The target is an SDR family NAD(P)-dependent oxidoreductase from Mycobacterium.

Target sequence: MKGVCVITGGVGGMGFATASIVGREQFVVVSDISEQRLASGVAELRRQGIDCEGVVCDITDSDSASRLIGESNQHGTVTSVVHTAGVSPSMGDAERASCA

Starting minibinder: QSSSKYYYAYVYIMFDDPKLLRRIERLHLRFIRERGYGVRVRRGIRNGRFIVRLLVSSENEPIYL

Backbone model:
Amino acid sequence: MKGVCVITGGVGGMGFATASIVGREQFVVVSDISEQRLASGVAELRRQGIDCEGVVCDITDSDSASRLIGESNQHGTVTSVVHTAGVSPSMGDAERASCA
Amino acid sequence: QSSSKYYYAYVYIMFDDPKLLRRIERLHLRFIRERGYGVRVRRGIRNGRFIVRLLVSSENEPIYL
Repeated sequence: MKGVCVITGGVGGMGFATASIVGREQFVVVSDISEQRLASGVAELRRQGIDCEGVVCDITDSDSASRLIGESNQHGTVTSVVHTAGVSPSMGDAERASCA
Repeated sequence: QSSSKYYYAYVYIMFDDPKLLRRIERLHLRFIRERGYGVRVRRGIRNGRFIVRLLVSSENEPIYL
């Protein structure tokens, strides 16, 4: 029974790259606050043969983070986590990468 | 006065497989350094699992990971 890897803080950039590697051995749950990025990232990961699911999550919201963990546990035992939190201000950008 | 603005991101990585952990750590470090961000690495063990914490920093530019 393969483990589950939970990747928070976005499915673009690092999150996508991480999922591509880990997903060769584990089920991957990726999270992003942007539904559009999430849908695109999940579709591309699945095209690569990665067994994965996306969960829209605002990791600054504890209820949202709790739902992410709960949904992740439905696919197996969570054995890996890549969690990103931070400040990403200013000039036209939405946000910080953040987490629960 | 200070005109600098500092941005920070924190990355927490935990894996049961230490080879996979090291591979993911190297990927993160390469990405962070290619963008010119600073990084401090702390490694540890919590509840019998290997973890890596990365404190990512940037002066005057937002962090995108």

The structures and binding effects described here were computed, and would need experiments to confirm them.

## Mutant 1

R23W+I63H was predicted to weaken binding greatly, so the starting design remained the parent sequence. On the binder's helix, Trp23 lay against target Ile21, as arginine had, while loop position 63 made no lasting contact before or after. The binder shifted on the target, but the local contacts did not explain the loss.

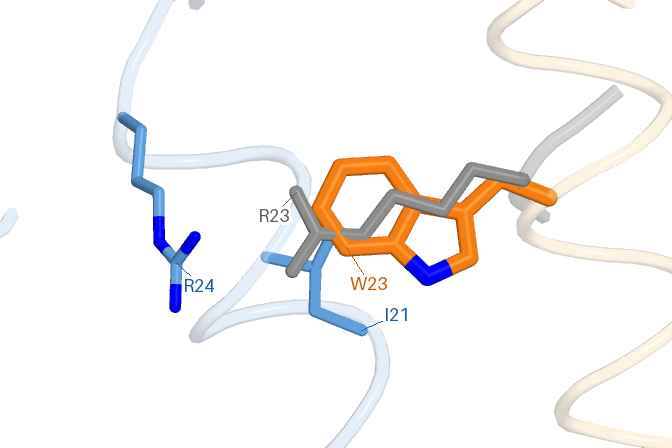
R23W beside target Ile21 and Arg24, with the old side chain gray, the new one orange and target residues blue. Only one of the repeated predictions is pictured each time, with dashes for its possible hydrogen bonds; only those that persist from model to model count as bonds in the text.

## Mutant 2

Y10E+D16E left the modelled interaction essentially unchanged and was not kept. In the binder's first strand, Glu10 preserved tyrosine's hydrogen bond to target Ala85, a backbone link that needs no aromatic ring. The longer Glu16 settled against target Thr79, which aspartate had only grazed.

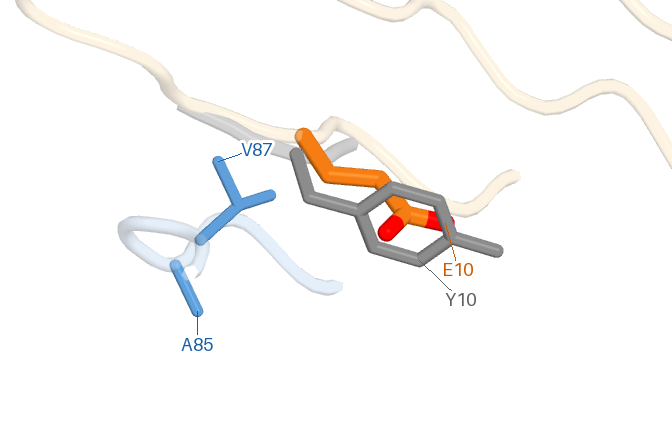
Y10E near target Ala85 and Val87, with the old binder superimposed on the new pose.

## Mutant 3

Y10P+F31W was expected to reduce affinity. Binder positions 10 and 8 lost their backbone hydrogen bonds to target Ala85 and Val87. Proline lacks an amide hydrogen and fits strands poorly, so frayed pairing plausibly outweighed Trp31's added contact with target Gly13.

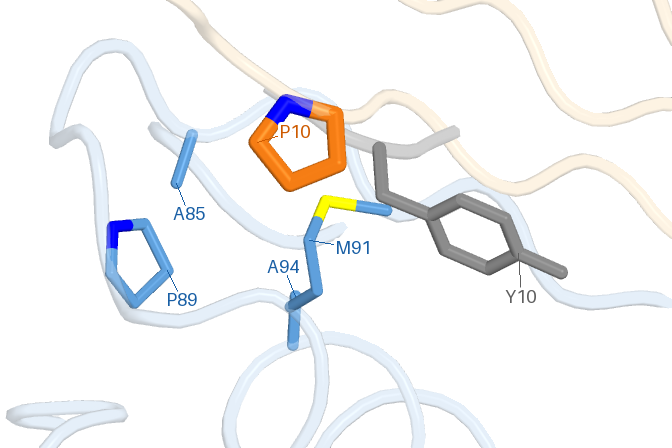
Y10P with target Ala85, Pro89, Met91 and Ala94.

## Mutant 4

With Y10R+Y64E, predicted binding held steady, and the parent sequence stayed. Binder Arg10 kept the backbone bond to target Ala85, and position 64 still had no stable partner. Tolerance of either charge suggested that position 10 contributed mainly through its backbone.

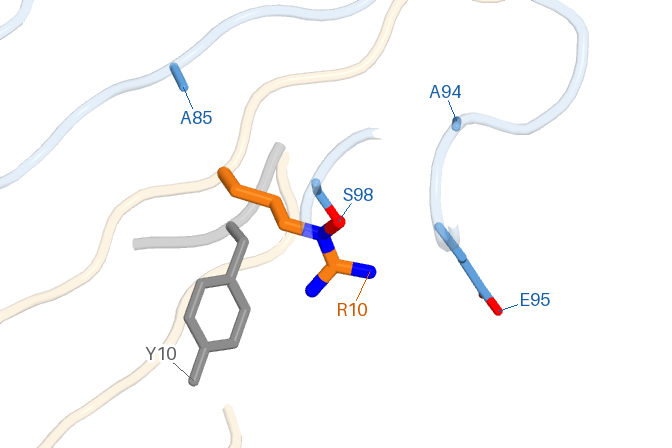
Y10R with target Ala85, Ala94, Glu95 and Ser98.

## Mutant 5

The modelled interaction got much weaker with A9I+D17L. Binder Leu17 removed a negative charge near target Glu25 and touched target Gln26. However, Ile9 lost alanine's light contact with target Ala85 and Gly86, the binder moved, and its Tyr8, Tyr10 and Tyr12 lost their backbone bonds to the target. This unzipping probably outweighed any electrostatic relief.

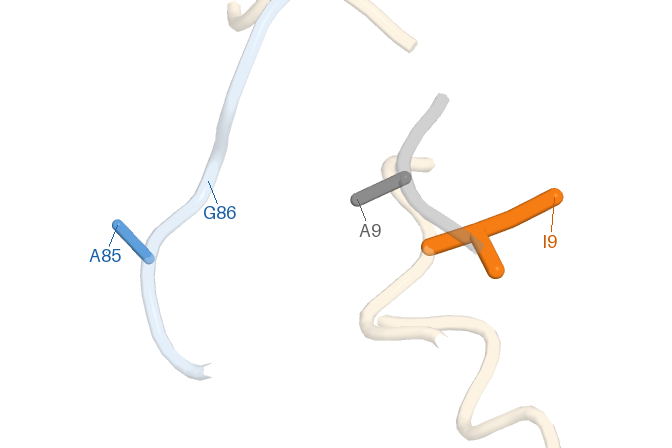
A9I beside target Ala85 and Gly86.

## Mutant 6

K5R+F31W was expected to leave affinity about the same and was set aside. Binder Arg5 only brushed target Pro89, where lysine had rested, while Trp31 covered target Gly13 as well as Met14. Tryptophan's apparent harmlessness here pointed to proline as the problem in mutant 3.

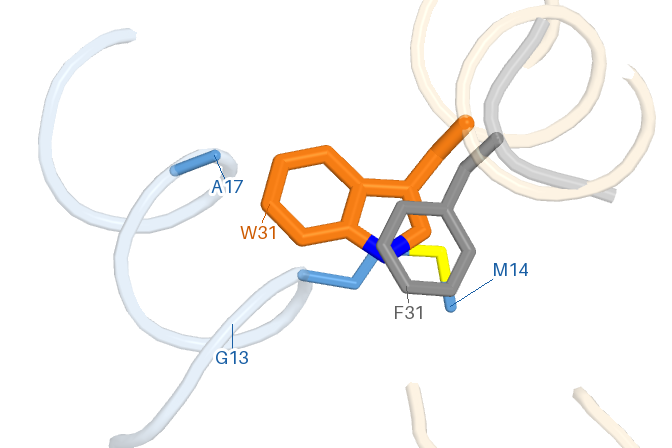
F31W with target Gly13, Met14 and Ala17.

## Mutant 7

F15Y+L20V was predicted to weaken binding sharply. Binder Phe15 had nestled among target Cys5, Val22, Ser80 and Val82. Tyrosine gave up Cys5 and Val82 and hydrogen-bonded to target Gln26, as though its hydroxyl drew the ring out of this largely nonpolar pocket. Binder Val20 also lost leucine's glancing contacts, so either mutation could have contributed.

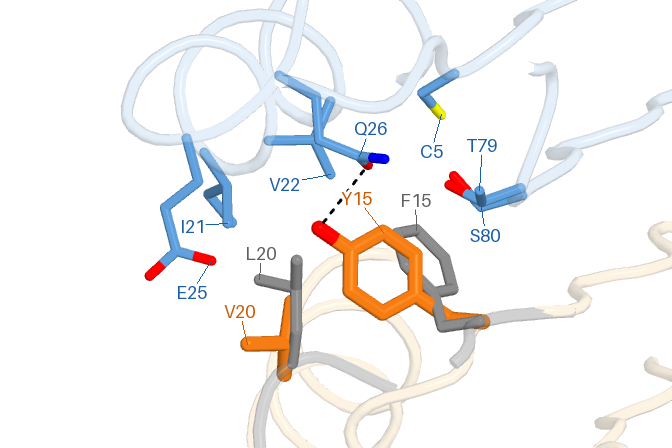
F15Y+L20V among target Cys5, Ile21, Val22, Gln26 and Ser80.

## Mutant 8

D16E+L65F was expected to enhance affinity and became the parent sequence. At the binder's C-terminus, Phe65 kept leucine's contact with target Met14 and also reached Thr84, bridging a target helix and strand. Binder Glu16 again rested on target Thr79. Since D16E had brought no gain in mutant 2, the larger ring seemed the likelier contributor, although neither mutation was tested alone.

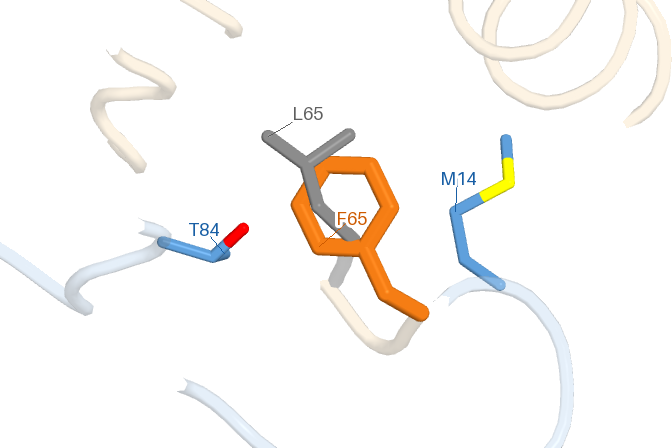
L65F with target Met14 and Thr84.

## Mutant 9

Y12N+K19R made the modelled interaction weaker than that of the new parent sequence. Binder Asn12 retained the backbone bond to target His83, and helix position 19 stayed out of the interface. The contacts offered no clear explanation, though asparagine generally favors strands less than tyrosine does.

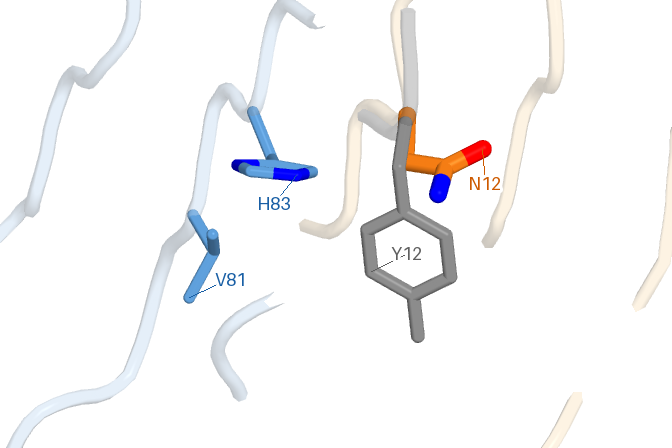
Y12N beside target Val81 and His83.

## Mutant 10

A9I+R49E was expected to reduce affinity substantially. Binder Tyr8 lost its backbone bond to target Val87, Phe65 left target Thr84, and Glu49 lost arginine's faint contact with target Val78 and Thr79. Both mutants carrying Ile9 had lost the same Tyr8 bond, suggesting that isoleucine disturbed this end of the paired strand.

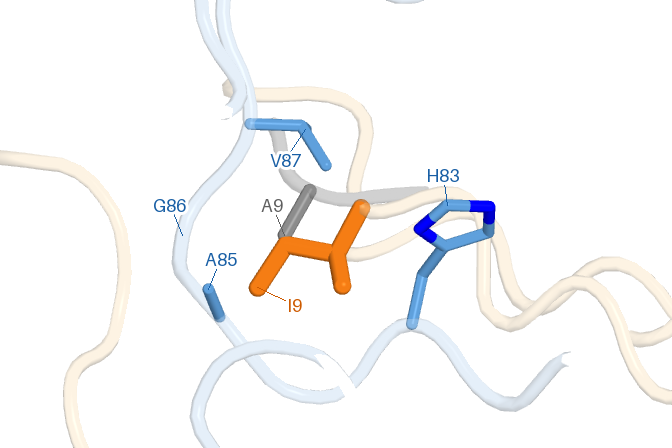
A9I with target His83, Ala85, Gly86 and Val87.

## Mutant 11

For L20F+F31I, predicted binding was far weaker. On the binder's helix, Phe20 pressed against target Ile21 and Val22, where leucine had made only light contacts, and Ile31 still met target Met14. Binder Leu27 lost its contact with that methionine. Reshaping both ends of this helical face may have unsettled it, but the cause remained unclear.

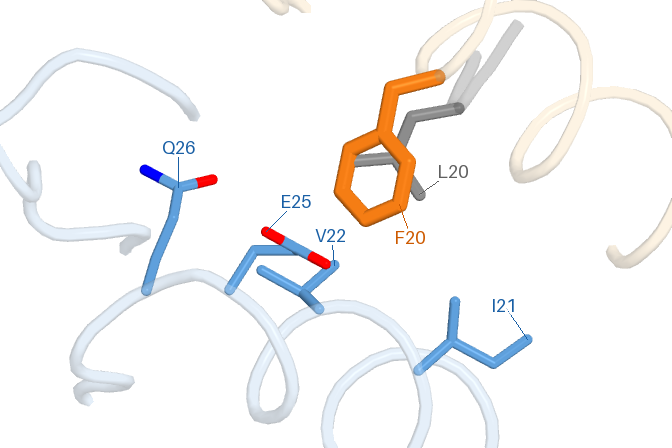
L20F with target Ile21, Val22, Glu25 and Gln26.

## Mutant 12

Y10D+I24D was predicted to weaken binding severely, and no reliable bound arrangement emerged. Binder Ile24 had sat against target Thr18, Ile21 and Val22, where burying a carboxylate should be costly. Aspartate is also a poor strand former, so binder Asp10 may have added to the damage.

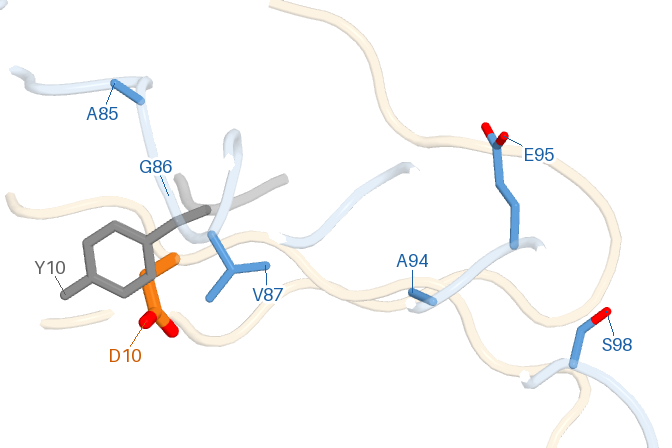
Y10D with target Ala85, Gly86, Val87 and Glu95.

## Mutant 13

With F15W+R23L, the modelled interaction became much weaker. Binder Trp15 touched the same pocket residues as phenylalanine, while Leu23 removed a positive charge near target Arg24 and met target Ile21. These contacts did not account for the loss. The bulkier indole may have strained the fit, and binder Leu27 again parted from target Met14.

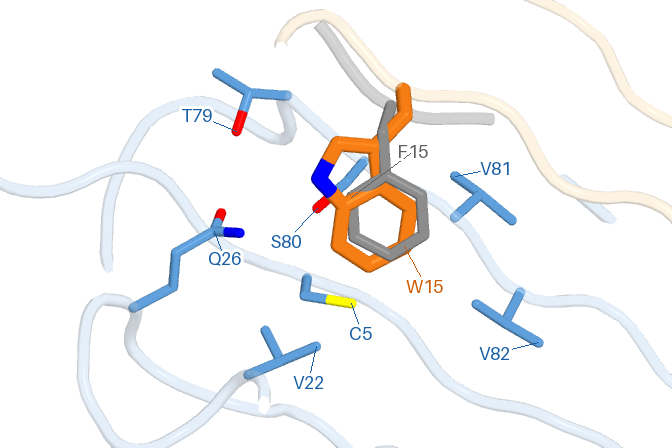
F15W among target Cys5, Val22, Ser80 and Val82.

## Mutant 14

E16F+R53M was expected to reduce affinity. Binder Phe16 kept glutamate's contact with target Thr79 and added a backbone bond there, while Met53, on the third strand, newly reached target Glu95 and Ser98. Binder Phe15 and Leu27 lost target Cys5 and Met14, respectively, but this mix of gains and losses gave no clear cause.

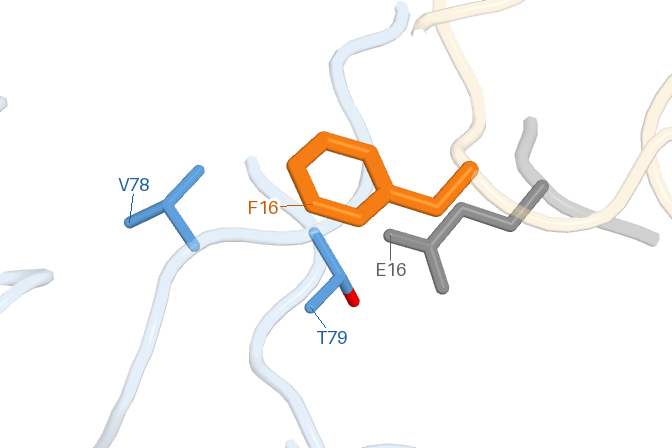
E16F beside target Val78 and Thr79.

## Mutant 15

Predicted affinity hardly moved with A9F+I13L, and neither mutation was kept. Binder Phe9 lay against target Thr84 and Gly86, while Phe65 lost Thr84, perhaps an even trade. Binder Leu13 preserved isoleucine's contact with target Val82. Since phenylalanine fitted at position 9, any trouble with isoleucine there probably came from branching near the backbone rather than size.

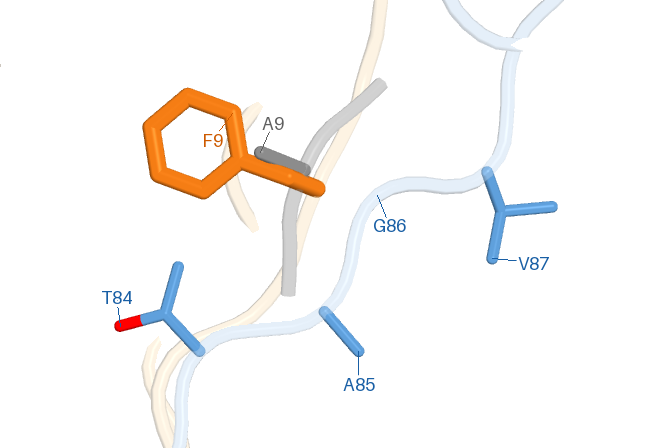
A9F with target Thr84, Ala85, Gly86 and Val87.

## Mutant 16

L21F+H28A was predicted to strengthen binding, and both mutations were kept. On the binder's helix, position 21 made no lasting target contact either way, and Ala28 only skimmed target Met14, against which histidine had rested. The gains lay along the strand, where binder Tyr12 met target Val81, binder Met14 met target Thr79, and binder Glu16 formed a backbone bond to that threonine.

A small, helix-favoring alanine may have let the binder seat better, or Phe21 may have adjusted its internal packing. The Phe15 and Leu27 contacts lost in mutant 14 were lost here too, so they appeared dispensable.

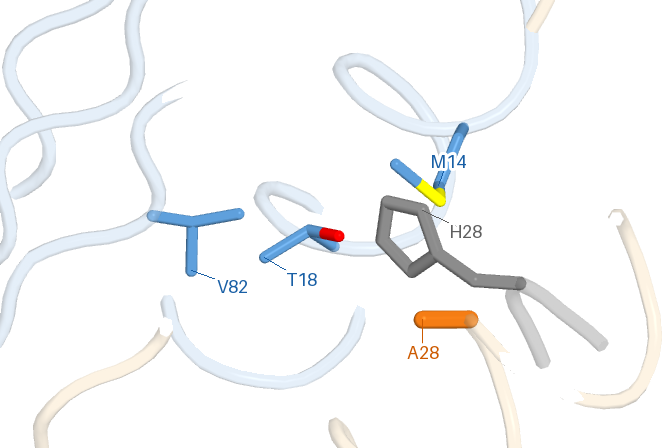
H28A with target Met14, Thr18 and Val82.

## The resulting design

Mutant 16 was the best design overall, carrying D16E+L21F+H28A+L65F, and was predicted to bind more strongly than the starting minibinder.

Final sequence: QSSSKYYYAYVYIMFEDPKLFRRIERLALRFIRERGYGVRVRRGIRNGRFIVRLLVSSENEPIYF

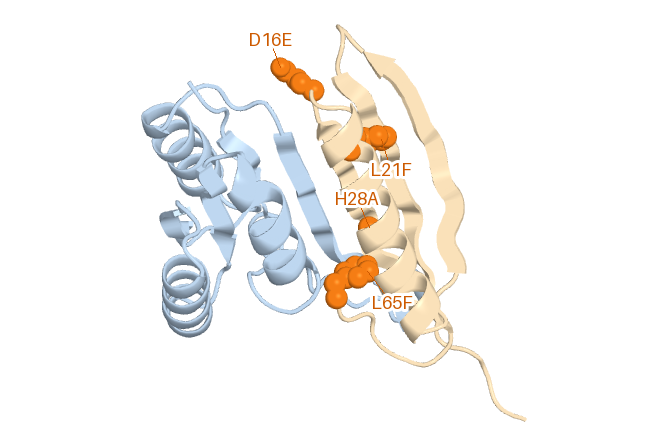
The final complex, with the target pale blue, the binder pale orange and side chains that differ from the start as orange spheres.

## What the target wants

The predictions favor a binder strand paired along the target's, with backbone bonds from binder positions 8, 10, 12, 14 and 16 to target Val87, Ala85, His83, Val81 and Thr79. Binder position 10 accepted tyrosine, glutamate or arginine, position 9 alanine or phenylalanine, and position 13 isoleucine or leucine.

Beside that strand, they favor nonpolar cover for the target's helix: binder Phe15 between target Val22 and Val82, Ile24 on target Thr18, Ile21 and Val22, leucines at 20 and 27, and aromatic rings at 31 and 65 around target Met14. Alanine at binder position 28 was favored together with phenylalanine at 21.

Because mutations came in pairs, the warnings are inferences. The predictions argue against Ile9, Pro10 or Asn12 in the binder's strand, a hydroxyl or larger ring at 15, and a charge at 24, and both replacements of Leu20 accompanied large losses. Added contacts alone were a poor guide, whereas every mutant that lost backbone pairing was predicted to bind more weakly.